A nanobody against a phosphopantetheine-binding protein

The target was a phosphopantetheine-binding protein from Eubacteriales, possibly one domain of a larger chain. The site combined parts of several helices with neighboring loops, offering aromatic, polar and charged side chains.

Target sequence: MSETEKRVKDIWSEVFHTSDIALTDNFFEIGGDSIKGMQIITKLNQQLSFIEVTDFFEYQTIADIAAKIDQDYSWRE

Starting nanobody sequence: EVQLVESGGGLVQPGGSLRLSCAASGRTSNTNLMGWYRQAPGKGRELVAGIRVFLDETGYADSVKGRFTISRDNAKNTLYLQMNSLRPEDTAVYYCAFRTAEYRGGLWYRADYWGQGTLVTVSS

The predicted pose of the binder on its target:
């Protein structure tokens, strides 16, 4: 589990009030809704990386959003 | 809004060293990426070194690994690039850049801020 995946999982766990979330669990399938989605987006922007609402609908698992975040850093080859 | 001012560029012989500074002012609290980029004549701007602020992770282009060190002083709101063992191919204008996440009208926006650049010339 990458450091980015760990940080994203911590944010999801805070919003869902459980740490029992797999990296491949789909946000909507585990009980995500628009309120939880906006809470996660806000926490990501404040604590980790820039993320748009549209990114969140495209990248719906912890693993996918973490990979998107890691790809967005311009200092990576 | 963030303002960035680079300093420390100059003319240096191959094998020499320079330390670049980037003084940041304004609203920097939502900065998630800090970096140094360079642009050689006739070439595009390329990443040299970066810090992922919230992860406290540094990264370097392969061409500068082991020779350049990025660091920051949060109390002075300043980003540094220590450049050692300089080579003629390091000749470029060096820019610092900050990326922020900004909240406006219910939406998050990315804002990239750049300094004016500081020229580094490595020549014998």

Residues were numbered sequentially along each chain, not by an antibody scheme. Every structure and every effect on binding described here came from computation, not experiment. Each mutant was compared with the template, the best nanobody up to that point, and all substitutions were in the nanobody.

The first mutant was L33->E + Y109->W. In CDR1, L33 lay against target Y73 and W75, while Y109 in CDR3 grazed target F50. The predicted effect was positive, and this became the template. E33 kept Y73, lost W75 and hydrogen-bonded to target S74, while W109 stayed marginal. The new polar contact may have helped, though neither substitution was tested alone.

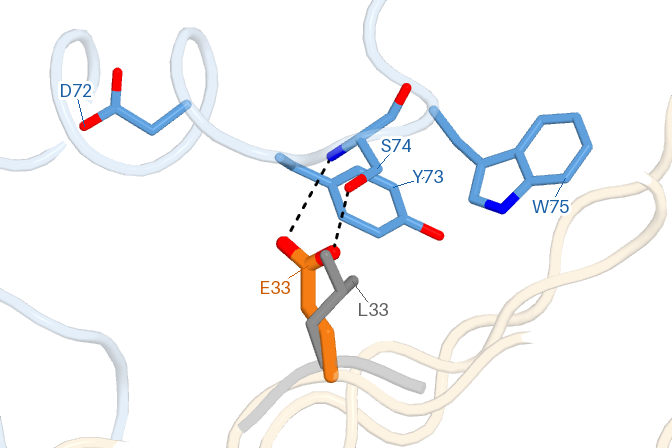
L33->E near target Y73, S74 and W75, with the old side chain gray, the new one orange and target residues blue. Only one of the repeated predictions is pictured each time, with dashes for its possible hydrogen bonds; the text counts only contacts that most of the models share.

G50->R + R52->K + F54->Q altered CDR2. G50 skimmed target Y73 and W75, and R52 paired with target D70 in a salt bridge and leaned on Y73. F54 packed against target Q46, Q47 and L48, with a backbone hydrogen bond to R7. The predicted effect was strongly negative. No reliable binding mode emerged; lysine's shorter reach, the missing ring or crowding at position 50 could each have contributed.

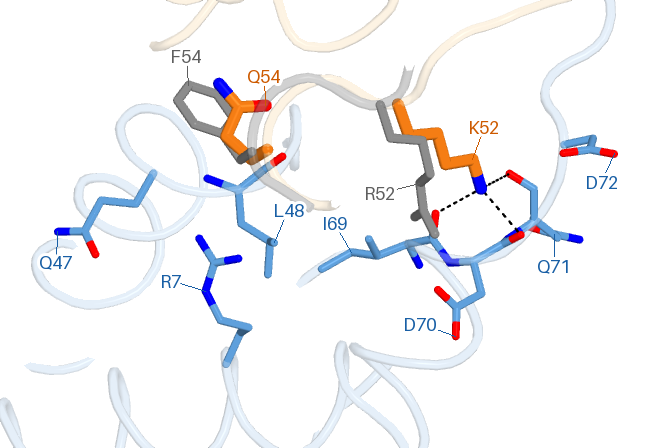
F54->Q and R52->K near target R7, Q47, L48 and D70.

In R52->F + L55->G + L107->R, the substitutions fell on the partner of target D70, a CDR2 leucine resting on target E3, R7 and L48, and a CDR3 leucine brushing target V53. A large negative effect was predicted, and the complex could not be modelled with confidence. Phenylalanine cannot form a salt bridge and glycine has no side chain to pack, so both were plausible causes.

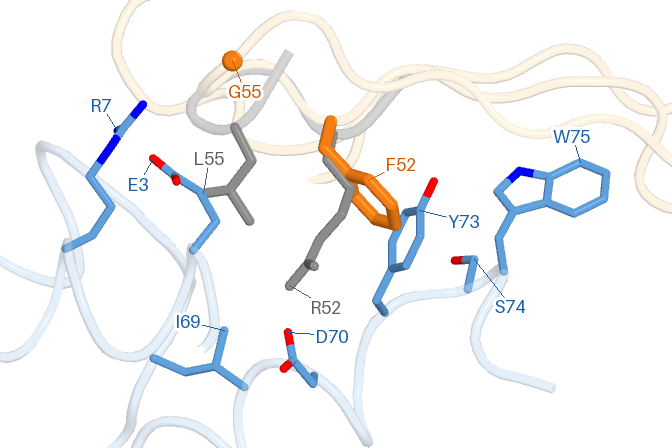
R52->F and L55->G overlaid on the template's pose, near target E3, R7, D70 and Y73.

R52->S + L55->F + G59->A changed the same CDR2 pair, along with a glycine at the edge of target Y73 and W75. Here the predicted effect was sharply negative, with the nanobody's placement uncertain. Serine is short and uncharged, so it probably could not replace arginine opposite target D70.

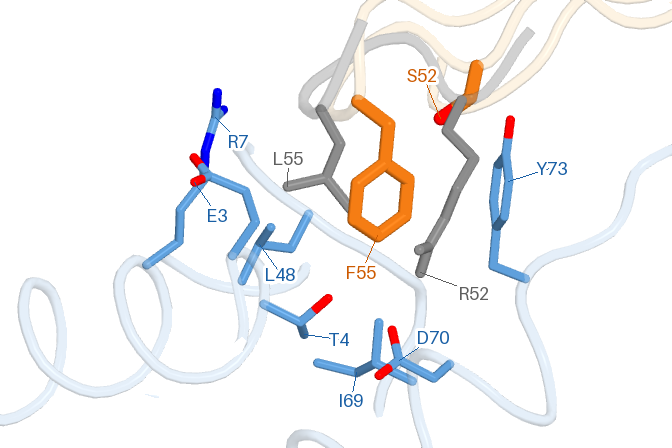
L55->F and R52->S near target E3, R7, L48 and D70.

Next came F54->T + R99->N + W108->L. F54 covered target Q46 to L48; in CDR3, R99 hydrogen-bonded to target S74 and W108 lay on target T42, N45 and Q46. The predicted effect was heavily negative. No dependable pose was found, perhaps because smaller side chains could not cover the same surface.

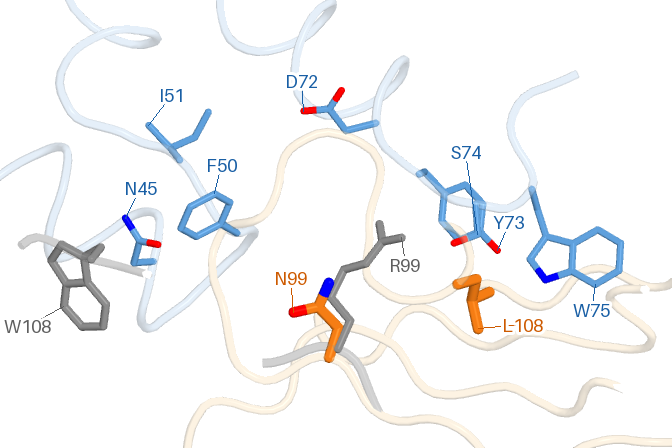
W108->L and R99->N overlaid on the template's pose, near target N45, F50 and S74.

N30->R + F54->Y + L107->S combined changes in all the CDRs. N30 only grazed target N45 and Q46, F54 sat on target Q46 to L48, and L107 brushed target V53. The predicted effect was negative. Y54 kept the old contacts and added a hydrogen bond to the backbone of Q46, but R30 barely reached Q46, S107 had no stable contact, and nanobody L55 slipped off target R7. The lost packing may have outweighed the added bond.

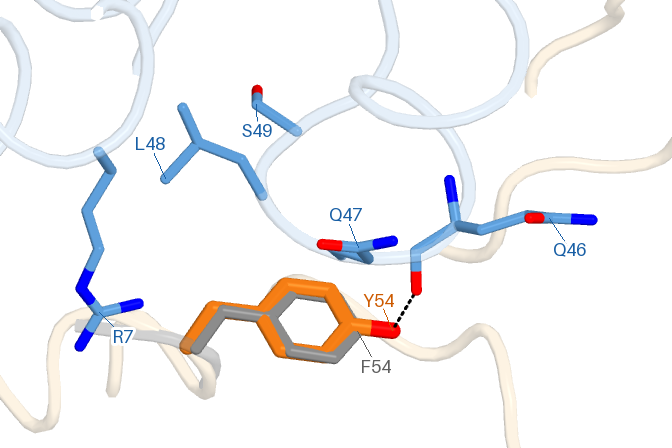
F54->Y near target R7, Q46, Q47 and L48.

With R52->Y + W108->H + W109->F, the residues replaced were the arginine bridging to target D70, the tryptophan on target T42, N45 and Q46, and the tryptophan skimming target F50. The prediction was a large negative effect, with no trustworthy arrangement of the complex. Losing the charge at 52 and shrinking the ring at 108 were the likelier reasons.

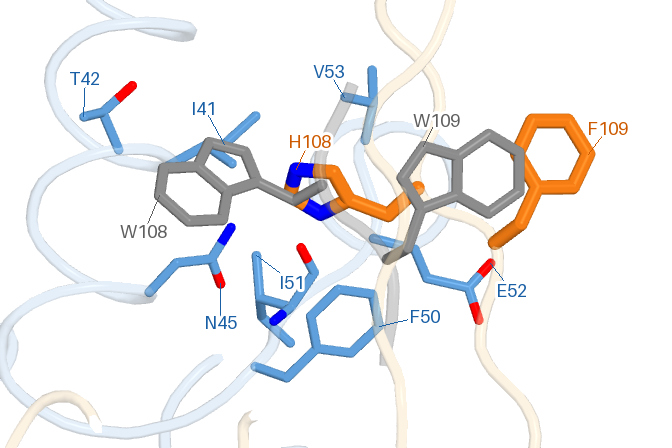
W108->H and W109->F near target T42, N45 and F50.

F54->N + L55->Y + R110->V replaced the CDR2 pair spanning target E3, R7 and Q46 to L48, plus a CDR3 arginine lying against target F50. Its predicted effect was strongly negative, and the pose was unresolved. Asparagine and valine probably offered too little packing surface, and tyrosine may have been too bulky at 55.

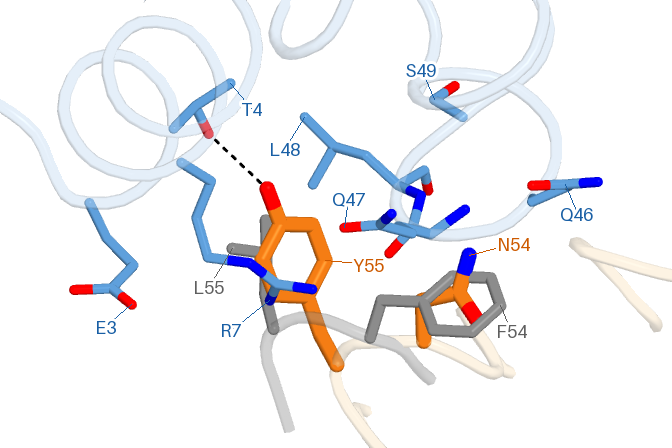
F54->N and L55->Y near target E3, R7, Q47 and L48.

In the template for E33->I + W108->Y + W109->Y, E33 touched target Y73 and S74, W108 covered target T42, N45 and Q46, and W109 grazed target F50. The predicted effect proved very negative. I33 packed on Y73 and W75 without the S74 bond, Y108 no longer reached Q46, and Y109 remained peripheral. Nanobody L55 also lost target E3, and nanobody A101 lost target N45. A single ring at 108 seemingly covered less of the helix than tryptophan's fused rings.

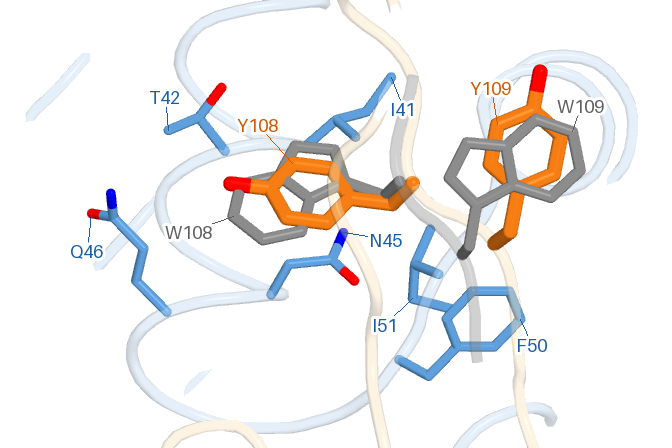
W108->Y and W109->Y near target T42, N45, Q46 and F50.

E33->L + L107->T + W109->Y changed the glutamate at target Y73 and S74 and the light contacts with target V53 and F50. A negative effect was predicted. L33 held Y73 but not S74, T107 made no lasting contact, Y109 still grazed F50, and nanobody L55 left target E3. With the starting residues restored at 33 and 109, the mutant may simply have surrendered the earlier gain, though T107 could have contributed.

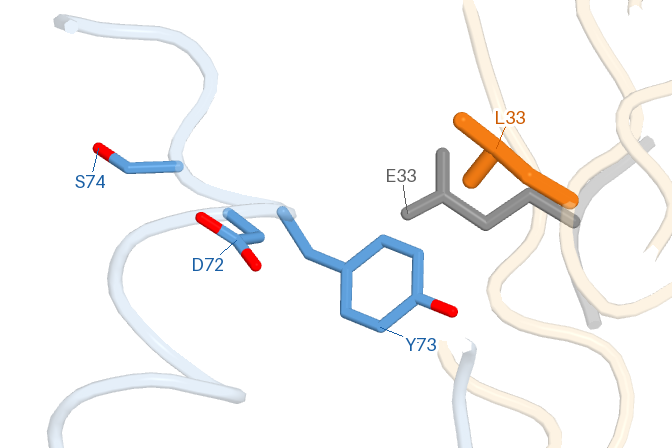
E33->L near target D72, Y73 and S74.

N30->I + N32->H + L55->I followed. In CDR1, N30 skimmed target N45 and Q46 and N32 rested on target S49, while L55 touched target E3, R7 and L48. The predicted effect was positive, making this the template. I30 packed on Q46, and H32 lay against target N45, S49 and F50, hydrogen-bonding to the backbone of N45 and F50. I55 kept only L48. Nanobody W108 gained a hydrogen bond to target T42, while nanobody A101 lost N45. Histidine can both pack and hydrogen-bond, which plausibly suited this junction of helix and loop, but its share of the gain was not isolated.

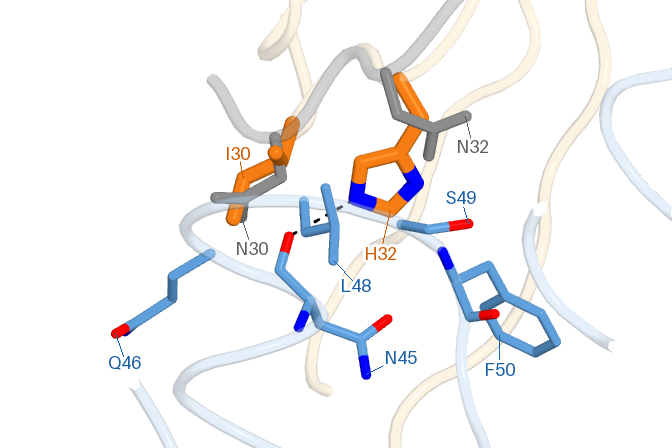
N32->H and N30->I near target N45, Q46, S49 and F50.

I30->N + W108->L exchanged the isoleucine on target Q46 and the tryptophan that bonded to target T42 and covered T42, N45 and Q46. The predicted effect was severely negative, leaving no credible pose. Earlier templates had docked with N30, so suspicion fell mainly on L108, which lacks tryptophan's broad face and hydrogen-bonding NH.

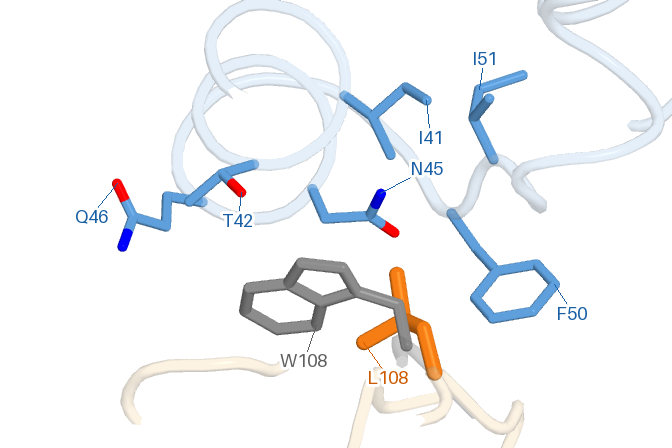
W108->L near target T42, N45 and Q46.

For I30->D + G50->D + A101->M, the old residues lay on target Q46, at the fringe of target W75 and against target F50, respectively. A strongly negative effect was predicted. With no confident model the cause was unclear, although added negative charge may have suited this acidic target poorly.

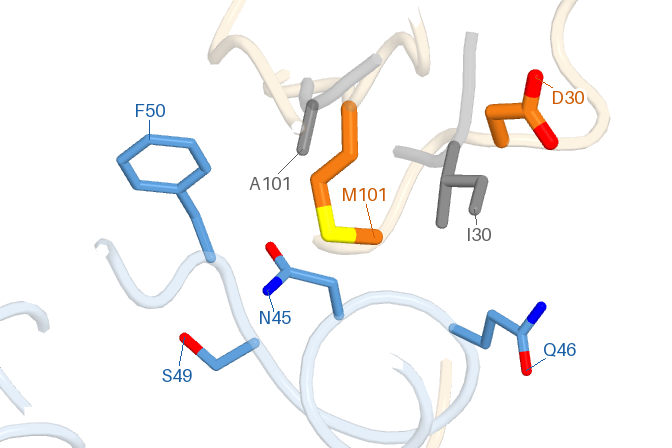
A101->M and I30->D near target N45, Q46 and F50.

E33->A + G50->Q + W109->Y was made where E33 by then touched only target Y73, G50 grazed target W75 and W109 grazed target F50. Its predicted effect was positive, and it became the template. A33 kept Y73 and Y109 stayed marginal, while Q50 packed on Y73 and W75 and hydrogen-bonded to the backbone of Y73. Nanobody framework residue L47 gained a backbone hydrogen bond to W75, and nanobody R99 settled against Y73. Neutral glutamine may have filled a gap, perhaps with room made by the smaller A33.

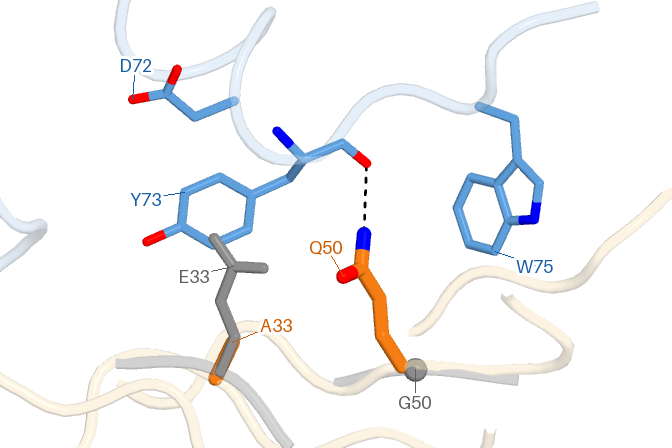
E33->A and G50->Q near target D72, Y73 and W75.

R52->Y + G59->K + L107->I replaced an arginine that now hydrogen-bonded to target T4 as well as engaging D70 and Y73, along with slight contacts to target W75 and V53. The predicted effect was large and negative. Y52 packed on Y73 and bonded to its backbone but lost T4 and D70. K59 barely met W75, and I107 had no steady partner. Nanobody H32 lost its packing on target N45, A33 left Y73, and L47 lost its bond to W75. Losing the salt bridge may have loosened the wider interface.

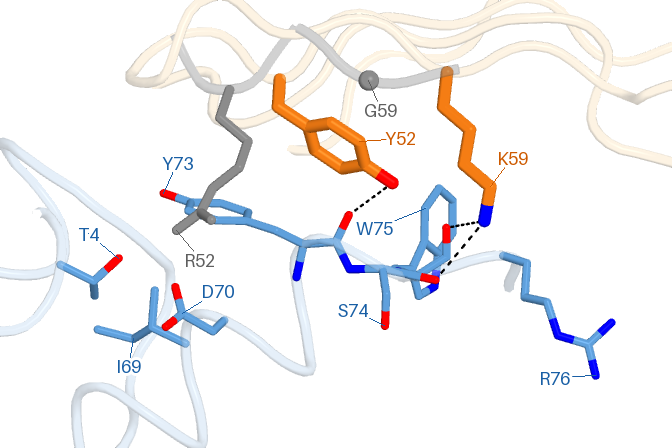
R52->Y and G59->K near target T4, D70, Y73 and W75.

F54->R + G59->L + Y109->D changed the ring on target Q46 to L48 and the residues skirting target W75 and F50. The predicted effect was deeply negative, and no convincing pose remained. Arginine at 54 would have brought a like charge near target R7, one possible cause.

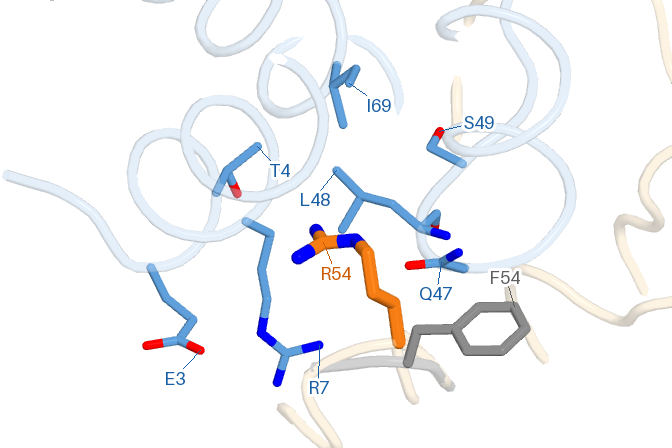
F54->R overlaid on the template's pose, near target R7, Q47 and L48.

The best design was therefore the template produced by E33->A + G50->Q + W109->Y. Relative to the start it carried N30->I + N32->H + L33->A + G50->Q + L55->I, with a confidently modelled interface and a strongly positive predicted effect on binding.

Final nanobody sequence: EVQLVESGGGLVQPGGSLRLSCAASGRTSITHAMGWYRQAPGKGRELVAQIRVFIDETGYADSVKGRFTISRDNAKNTLYLQMNSLRPEDTAVYYCAFRTAEYRGGLWYRADYWGQGTLVTVSS

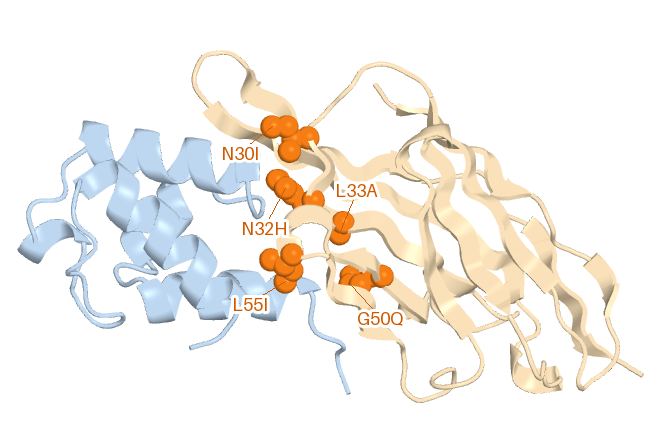
The whole final complex, with the target pale blue, the nanobody pale orange and side chains that differ from the start as orange spheres.

Overall, the predictions favored keeping three nanobody anchors: arginine at 52 for target D70 and T4, phenylalanine at 54 over target Q46 to L48, and tryptophan at 108 on target T42, N45 and Q46. Every mutant that replaced one fared worse, although always alongside other substitutions.

Around these, the predictions favored side chains able both to pack and to bond with the target's backbone: histidine at 32 for target N45 and F50, and glutamine at 50 for target Y73, with a small residue at 33. Aliphatic side chains suited 30, on target Q46, and 55, which finally rested on target E3 and R7. Nanobody L47, R99 and R110 supported the contacts with target W75, Y73 and F50, while 109 accepted tyrosine or tryptophan.

The changes to avoid, by these predictions, were shrinking the aromatic anchors or removing the arginine at 52 and, less certainly, putting charge at 50 or an aromatic ring or glycine at 55. Nanobody D62 remained close to the like-charged target E77, a possible repulsion that no mutant tested.